The starting design is a minibinder of 74 residues, folded as three helices joined by short loops, and it lies against a largely helical surface of its target. That target is an HxlR family transcriptional regulator from Bacteria, a member of a family of DNA-binding proteins that control gene expression. Every structure and every outcome described here was computed by a structure prediction model, and no experiment has confirmed any of them.

Target sequence: MVVLDLLGRRTTLRILWELRGEPLTFRALQEACETNARLLNTRLAELKASGLVEHGEGGYCMTAEGRRLEAALQPLLGWAKQWAKRDPDGFDAADREQSGQER

Starting design: SQNFSRGELFLIKEFAELFVEAGMSPEEAEAMMRREGAKEAAKMSPEERAKFEKEYLRPQKAIIELLKKLKAAQ

Co-folded model of the target and the binder:
């Protein structure tokens, strides 16, 4: 399954998801996002330049603007988690056998 | 209004590109966003819901318009 790889390619959404709680150090965030340091550093730089994330003594956290936008777009974050679950094989993998109980 | 913050513009682009990667048509993406937004709004007080719907609708339209442009440029 390549779900985590696809989320890593869209690391921005994963960073915002992981920063909903406590500030995280670079290493903690890298581990939580399951990404390499180069990609994480690039996306953090972009998020900082866009005013969504800041880096303080406790680590990275969302700014006030970042928290407002994360809350406003949370339905799309939920969809992204579901899309990541289905994308490796698509929804059609569930169809092959049947009807299982998939609800 | 057409004045998005830098953070809003950044996220609008990120979601539109994600929908391209997911192979979603603009119609499918719009329907999904409406459905998911309605589910989230149902959890809110009336005051919270009004603010959420306003803040969700603006980026939703912008994401869909950008998605249309990205697919047309293919």
């Amino acid at each position: 399954m390549v779900v985590l790889d696809l989320l890593g390619r869209r690391t921005t959404l994963r960073i915002l998801w992981e920063l909903r709680g406590e500030p995280l150090t670079f290493r903690a965030l890298q581990e939580a996002c399951e990404t390499n340091a180069r990609l994480l550093n690039t996306r953090l730089a972009e998020l900082k330049a866009s005013g969504l994330v800041e880096h303080g003594e406790g680590g990275y956290c969302m700014t006030a603007e970042g928290r407002r936008l994360e809350a406003a777009l949370q339905p799309l974050l939920g969809w992204a988690k579901q899309w990541a679950k289905r994308d490796p094989d698509g929804f059609d993998a569930a169809d092959r056998e049947q009807s299982g109980q998939e609800r | 209004s057409q004045n998005f913050s830098r953070g809003e513009l950044f996220l609008i682009k990120e979601f539109a590109e994600l929908f391209v990667e997911a192979g979603m048509s603009p119609e499918e993406a719009e329907a999904m966003m409406r459905r998911e937004g309605a589910k989230e709004a149902a959890k809110m007080s009336p005051e919270e819901r009004a603010k959420f719907e306003k803040e969700y609708l603006r980026p939703q339209k912008a994401i869909i318009e950008l998605l249309k442009k990205l697919k047309a440029a293919q």

The first helix of the binder did most of the work. Its F10 packed on the target's T12, E46, L47 and S50, while L11 lay on L52, L69 and L73, and F15 on L13, L73, L76 and L77. On the same helix, the acids E14, E17 and E21 all formed salt bridges with the target's R10. Near the end of the helix, F19 met W79 and A22 met W83. The second helix added M32 on L76 and W79, M33 on L76, and E40 on P75. The third added F52 on A72 and P75, Y56 on P75 and L76, and P59 on L73. The site was therefore mostly nonpolar, with basic residues along one side of it.

The first step combined three mutations in helix 1, F10E/E14L/E17G. In the starting design, F10 filled the patch formed by T12, E46, L47 and S50, and E14 and E17 both paired with R10. The variant scored far below the starting design, which remained the current lead. E10 kept only a slight contact with S50. L14 packed on R9 and L13, G17 just reached R9, and Y56 gained a contact with L73. A likely reason is that a charged side chain replaced a nonpolar ring at position 10, though this step alone could not separate the three mutations.

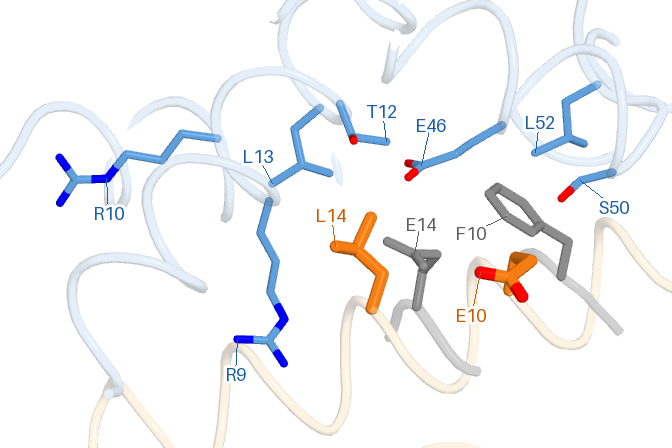
F10E and E14L on the binder, with the old side chains in gray, the new ones in orange and target residues including R9, R10, T12 and S50 in blue. Throughout, dashed lines are the polar contacts of just the one model drawn; the discussion ignores those that don't recur across predictions.

The next step turned to helix 2 with M32Y/E36Y. M32 packed on the target's L76 and W79, whereas E36 made only light contact with P75. The double mutant was predicted to impair binding severely, and the lead did not change. The model gave no confident placement for the variant, so there were no new contacts to read, and the old ones do not explain so large a loss.

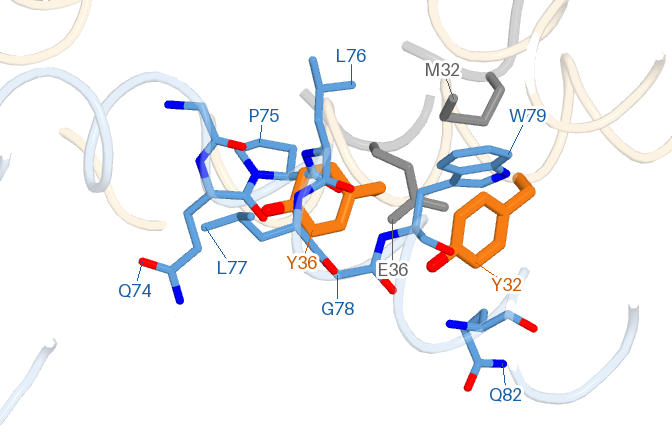
M32Y and E36Y, with the variant laid onto the earlier design's pose, near the target's P75, L76 and W79.

Two phenylalanines of helix 1 were then shortened together, as F10L/F15L. F10 covered T12, E46, L47 and S50, and F15 covered L13, L73, L76 and L77. This variant, too, scored far below the current lead and was set aside. L10 kept T12 and E46 but lost L47 and S50, while L15 kept L13 and L76 but lost L73 and L77. Around them, R6 gained a salt bridge with E46, but S5 lost its hydrogen bond to E65 and L11 its contact with L52. Leucine is nonpolar but smaller than phenylalanine, which probably left both patches less well covered.

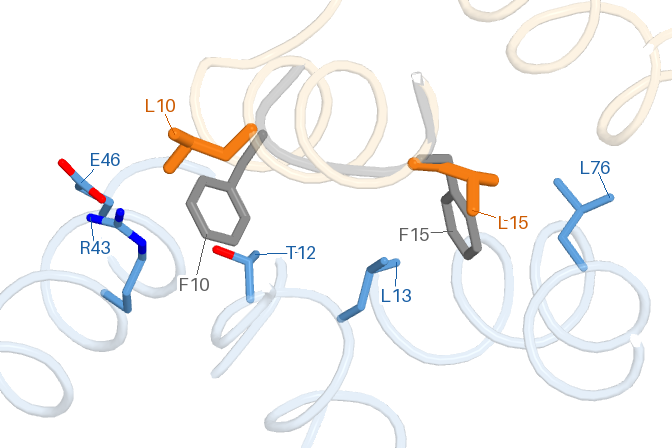
F10L and F15L, with the old binder laid onto the new pose, near the target's T12, L13, E46 and L76.

R6S/I63R changed two residues at the margins of the interface. R6, in helix 1, lightly touched A49 and S50, and I63, in helix 3, lightly touched L76. The outcome was a large drop in score, and the starting design still led. Again the variant had no reliable pose. Arginine at 63 would place a charge near nonpolar L76, which may have contributed, but the share of each mutation is unknown.

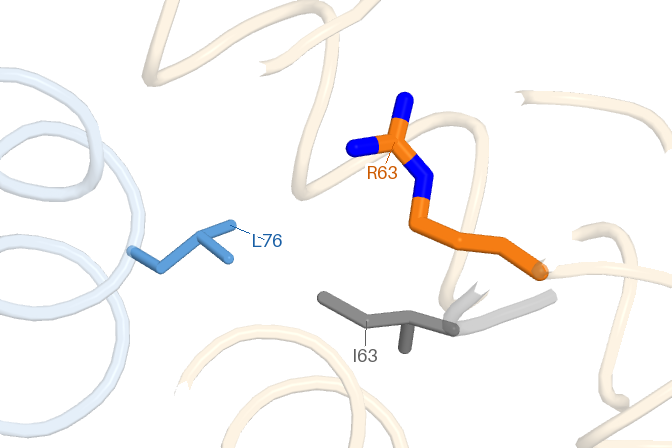
I63R, with the variant laid onto the earlier design's pose, near the target's L76.

The step after that paired a larger aromatic residue in helix 1 with an acid in helix 3, F10W/F52D. F10 held its patch around T12 and L47, and F52 packed on A72 and P75. The pair scored far below the current lead and was not kept. No trustworthy contacts came with the prediction. Aspartate is charged and small, a probable mismatch for A72 and P75, but the bulkier W10 could equally have been at fault.

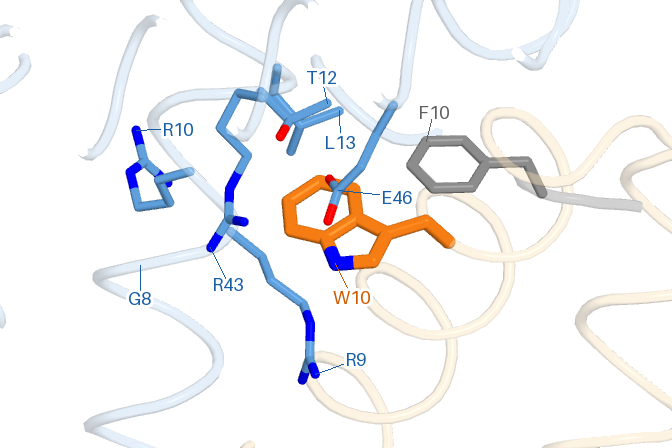
F10W near the target's R9, T12, L13 and E46.

Position 10 changed once more in F10P/E36D. The old F10 made the contacts already described, and E36 only brushed P75. Binding was predicted to be much poorer, so the lead stayed where it was. The interface could not be placed with confidence. Proline disrupts the hydrogen bonding of a helix, and position 10 lies within one, so P10 is the likelier cause; E36D keeps the charge and shortens the side chain.

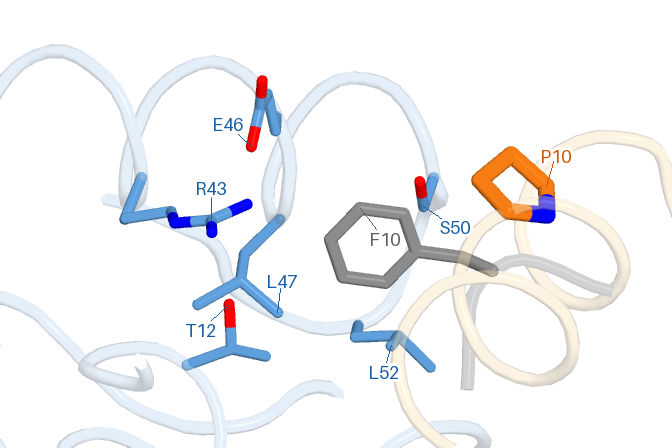
F10P, with the variant laid onto the earlier design's pose, near the target's T12, E46, L47 and S50.

The following step was E14L/E17G, which left F10 in place. Both glutamates had formed salt bridges with R10, and E17 also packed on it. The double mutant scored above the starting design and became the current lead. L14 packed on R9, T12 and L13, while G17 made only slight contact with R9. F10 added L52 to its contacts and L18 gained R9 and L13, although F15 lost L13 and L73, and E21 lost its salt bridge with R10. Nonpolar L14 probably suited L13 better than an acid had. This variant differed from the first step only at position 10, so with L14 and G17 present, it was the change from F10 to glutamate that made the difference between a gain and a large loss.

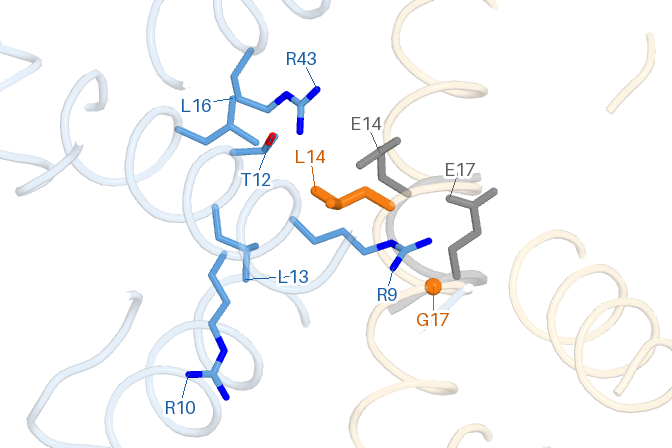
E14L and E17G near the target's R9, R10, T12 and L13.

E40Y, a single mutation in helix 2, came next. E40 packed on P75 in the current lead. The tyrosine variant was predicted to improve binding and was carried forward as the new lead. Y40 packed on both Q74 and P75, and F15 regained L13. Some contacts went the other way: L18 lost R9, E21 lost W83 and Y56 lost L76. An aromatic ring offers more nonpolar surface to a proline than a carboxylate does, which is the probable source of the gain.

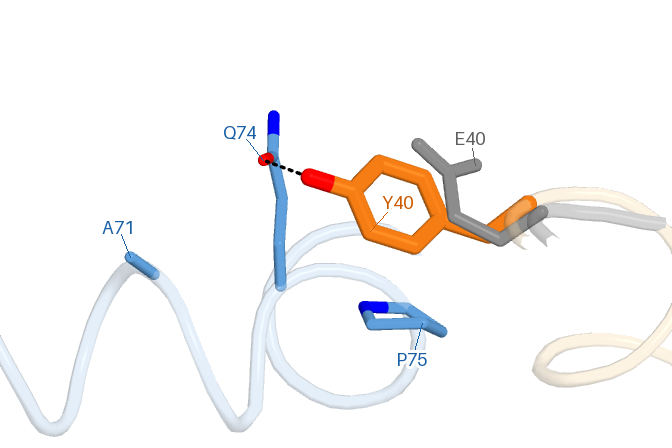
E40Y, with the old binder laid onto the new pose, near the target's A71, Q74 and P75.

Another single mutation, L18Q, followed in helix 1. L18 packed on L13, W79, A80 and W83. The variant scored about level with the current lead, so the lead was kept. Q18 held L13, W79 and W83, lost A80 and gained R9. Glutamine is polar but similar in size to leucine, which may be why most of the packing survived.

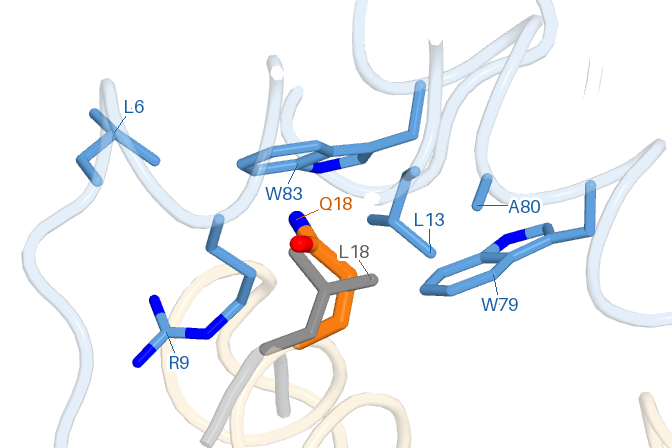
L18Q near the target's R9, L13, W79, A80 and W83.

Helices 2 and 3 were changed together in E36L/F52E. E36 lightly touched P75, and F52 packed on the same proline. The result fell far below the current lead, which was retained. The model could not settle on a pose. Swapping an aromatic ring for a negative charge beside P75 is a plausible cause, though E36L was never tested apart from it.

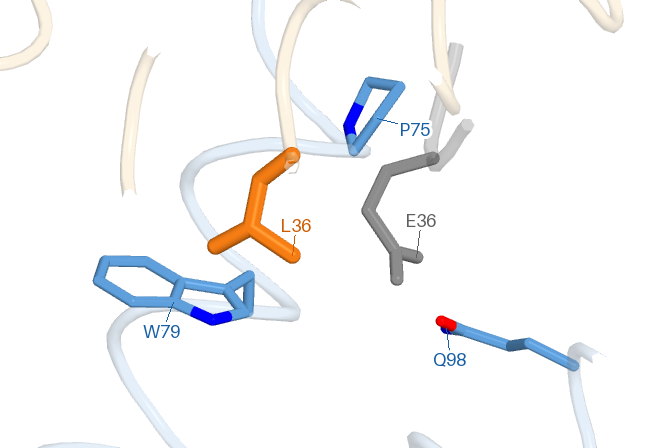
E36L, with the variant laid onto the earlier design's pose, near the target's P75, W79 and Q98.

G37Q/K39R altered two residues of helix 2 that did little at the interface: G37 just touched P75, and K39 had no steady contact with the target. The variant scored below the current lead, a clear loss but not a drastic one, and was dropped. Q37 still only touched P75, and R39 remained without a steady partner. L14 lost L13, while L18 gained R9 and A22 gained W79. These shifts do not account for the result.

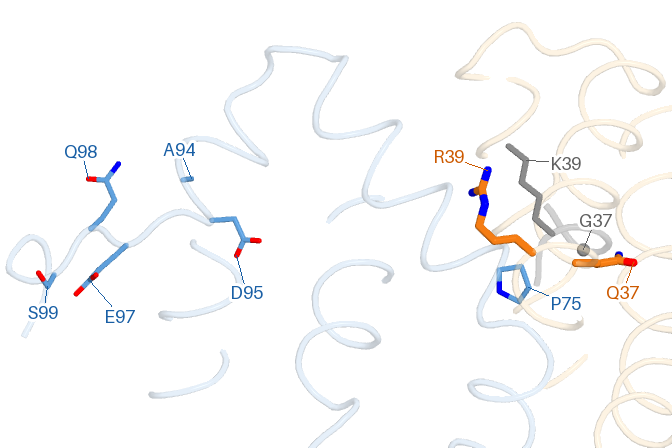
G37Q and K39R near the target's P75, D95, E97 and Q98.

F10A/F15V/Y56S replaced three aromatic residues at once. In the lead, F10 packed on T12, E46, L47, S50 and L52, F15 on L13, L76 and L77, and Y56 on L73 and P75. Predicted binding was heavily impaired, and the lead held. There was no dependable pose to inspect. All three replacements are much smaller than the rings they removed, so lost nonpolar contact is the likely reason, with no way to divide the blame.

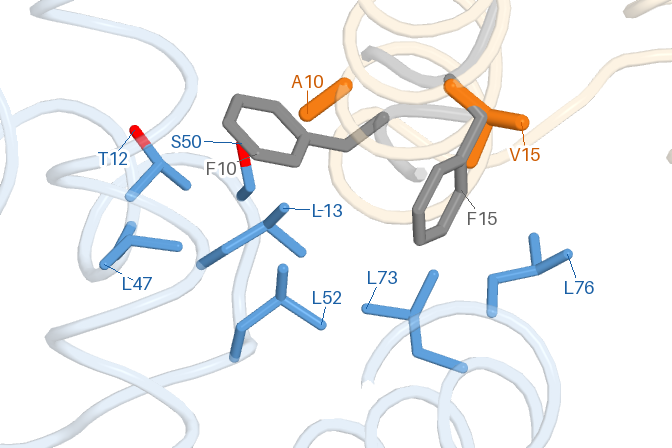
F10A and F15V near the target's T12, L13, L47, L52 and L76.

The next step returned to positions 14 and 17 with L14F/G17E. L14 packed on R9, T12 and L13, and G17 barely met R9. This pair scored above the current lead and replaced it. F14 kept the same three neighbors, while E17 packed on V2 and formed a salt bridge with R9. V20 also gained V2, E21 gained L4 and L18 gained R9, whereas F15 and L18 both lost L13. The attraction between E17 and the oppositely charged R9 probably helped, but the larger ring at 14 may have mattered as well.

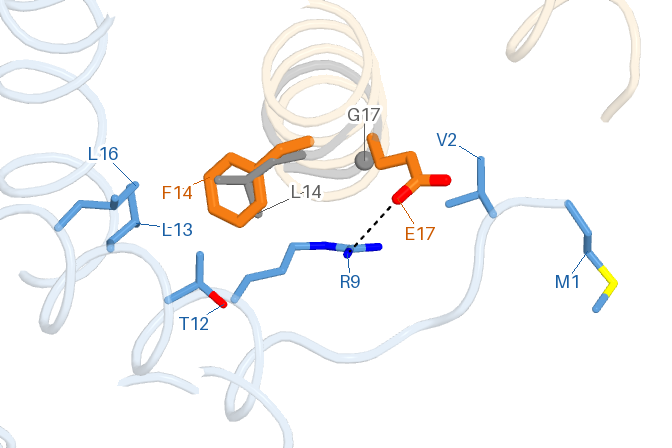
L14F and G17E near the target's V2, R9, T12 and L13.

F15Q/V20I then changed two more residues of helix 1. F15 packed on L76 and L77, and V20 on V2. The variant scored far below the current lead and was discarded. Q15 kept L76 but lost L77, and I20 had no steady contact. E21 lost L4 and the binder's L70 lost V2, while Y56 gained L76. A polar side chain facing leucines is the likelier problem, since V20I stays nonpolar.

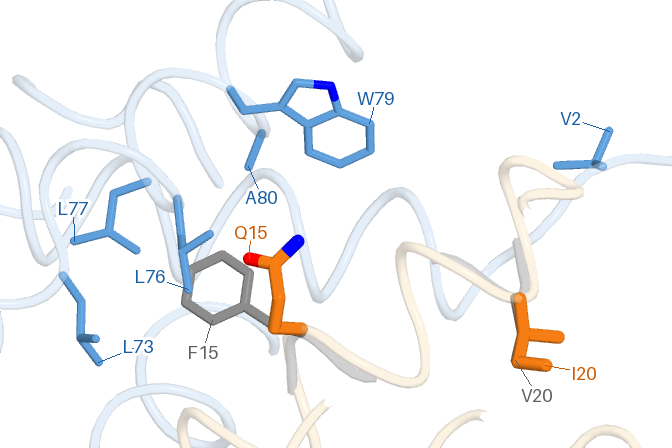
F15Q and V20I near the target's V2, L73, L76 and L77.

One mutation in each helix made up the next step, A22N/G37F/P59V. A22 packed on W83, G37 touched P75 lightly, and P59 packed on L73. The triple mutant was predicted to improve binding and became the current lead. N22 formed a hydrogen bond with W83 while still packing on it, F37 made no more than light contact with P75, and V59 stayed on L73. F15 gained L13 and A80, but L11 lost L73, V20 lost V2, and E21 exchanged L4 for a spot near the like-charged D5. The new hydrogen bond is the clearest candidate for the gain, though the three mutations were not separated.

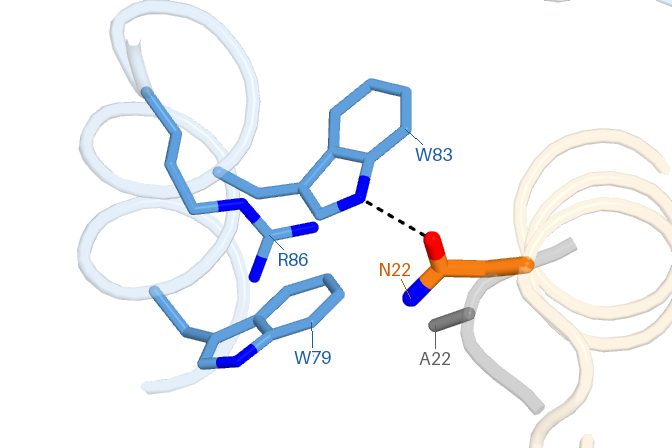
A22N near the target's W79, W83 and R86.

E8L/L11I/E21P again changed helix 1 in three places. E8 packed on L69 and formed a salt bridge with R68, despite lying near the like-charged E65. L11 packed on L52 and L69. E21 packed on V2 and L6 and formed a salt bridge with R9, with D5 close by. The variant scored below the current lead and was not adopted. L8 kept L69, I11 kept only L52, and P21 made slight contact with L6 and R9. E17 also lost its salt bridge with R9, though its backbone gained a hydrogen bond to that residue. The loss of opposite-charge pairs with R68 and R9 probably contributed.

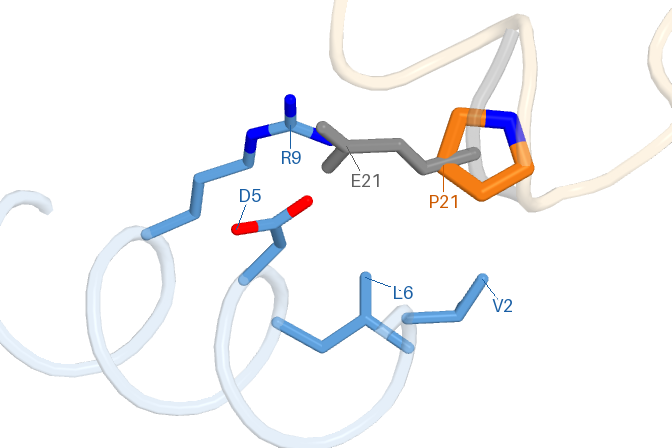
E21P near the target's V2, D5, L6 and R9.

The best design overall was therefore the one carrying A22N/G37F/P59V on top of the earlier gains, and it scored far above the starting design. It differed from the start by E14F, A22N, G37F, E40Y and P59V, position 17 having gone from glutamate to glycine and back.

Final design: SQNFSRGELFLIKFFAELFVENGMSPEEAEAMMRREFAKYAAKMSPEERAKFEKEYLRVQKAIIELLKKLKAAQ

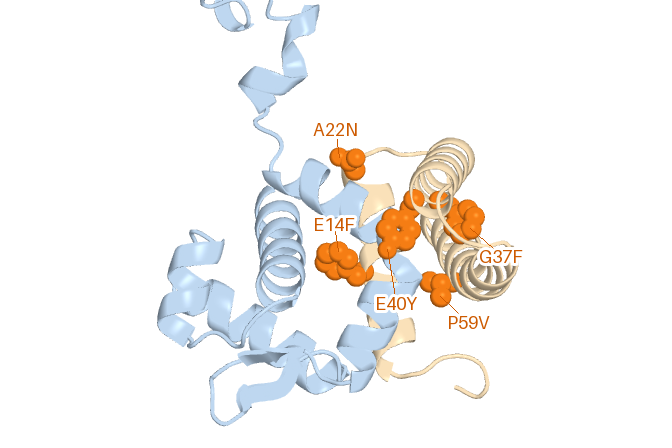
The whole final complex, with the target in pale blue, the binder in pale orange and the side chains that differ from the start as orange spheres.

Taken together, the predictions favor a binder whose first helix presents large nonpolar side chains to this target. Phenylalanine at 10, over T12, E46, L47, S50 and L52, was the most demanding position: glutamate, leucine, tryptophan, proline and alanine all went with large losses, although only the glutamate was isolated from its partners. Phenylalanine at 15, facing L13, L76, L77 and A80, looked similar, since leucine, valine and glutamine all appeared in much poorer variants, always alongside other mutations. At 14, a nonpolar residue beside R9, T12 and L13 was favored over glutamate, with phenylalanine in the final design. Position 18 accepted either leucine or glutamine.

Around P75, aromatic side chains were favored. Tyrosine at 40 has the firmest support, having been tested alone, and F52 is best left in place, because both acids tried there came with large losses, if never by themselves. Changes at 36 also always accompanied large losses, so that glutamate is safer kept. Charge seemed useful where it met its opposite: E17 and E21 with R9, and E8 with R68. Asparagine at 22, next to W83, is promising but unproven, as it arrived with two other mutations. The predictions advise most strongly against putting acids or small side chains where the binder's aromatic rings meet the target's nonpolar surface, and against proline within the first helix.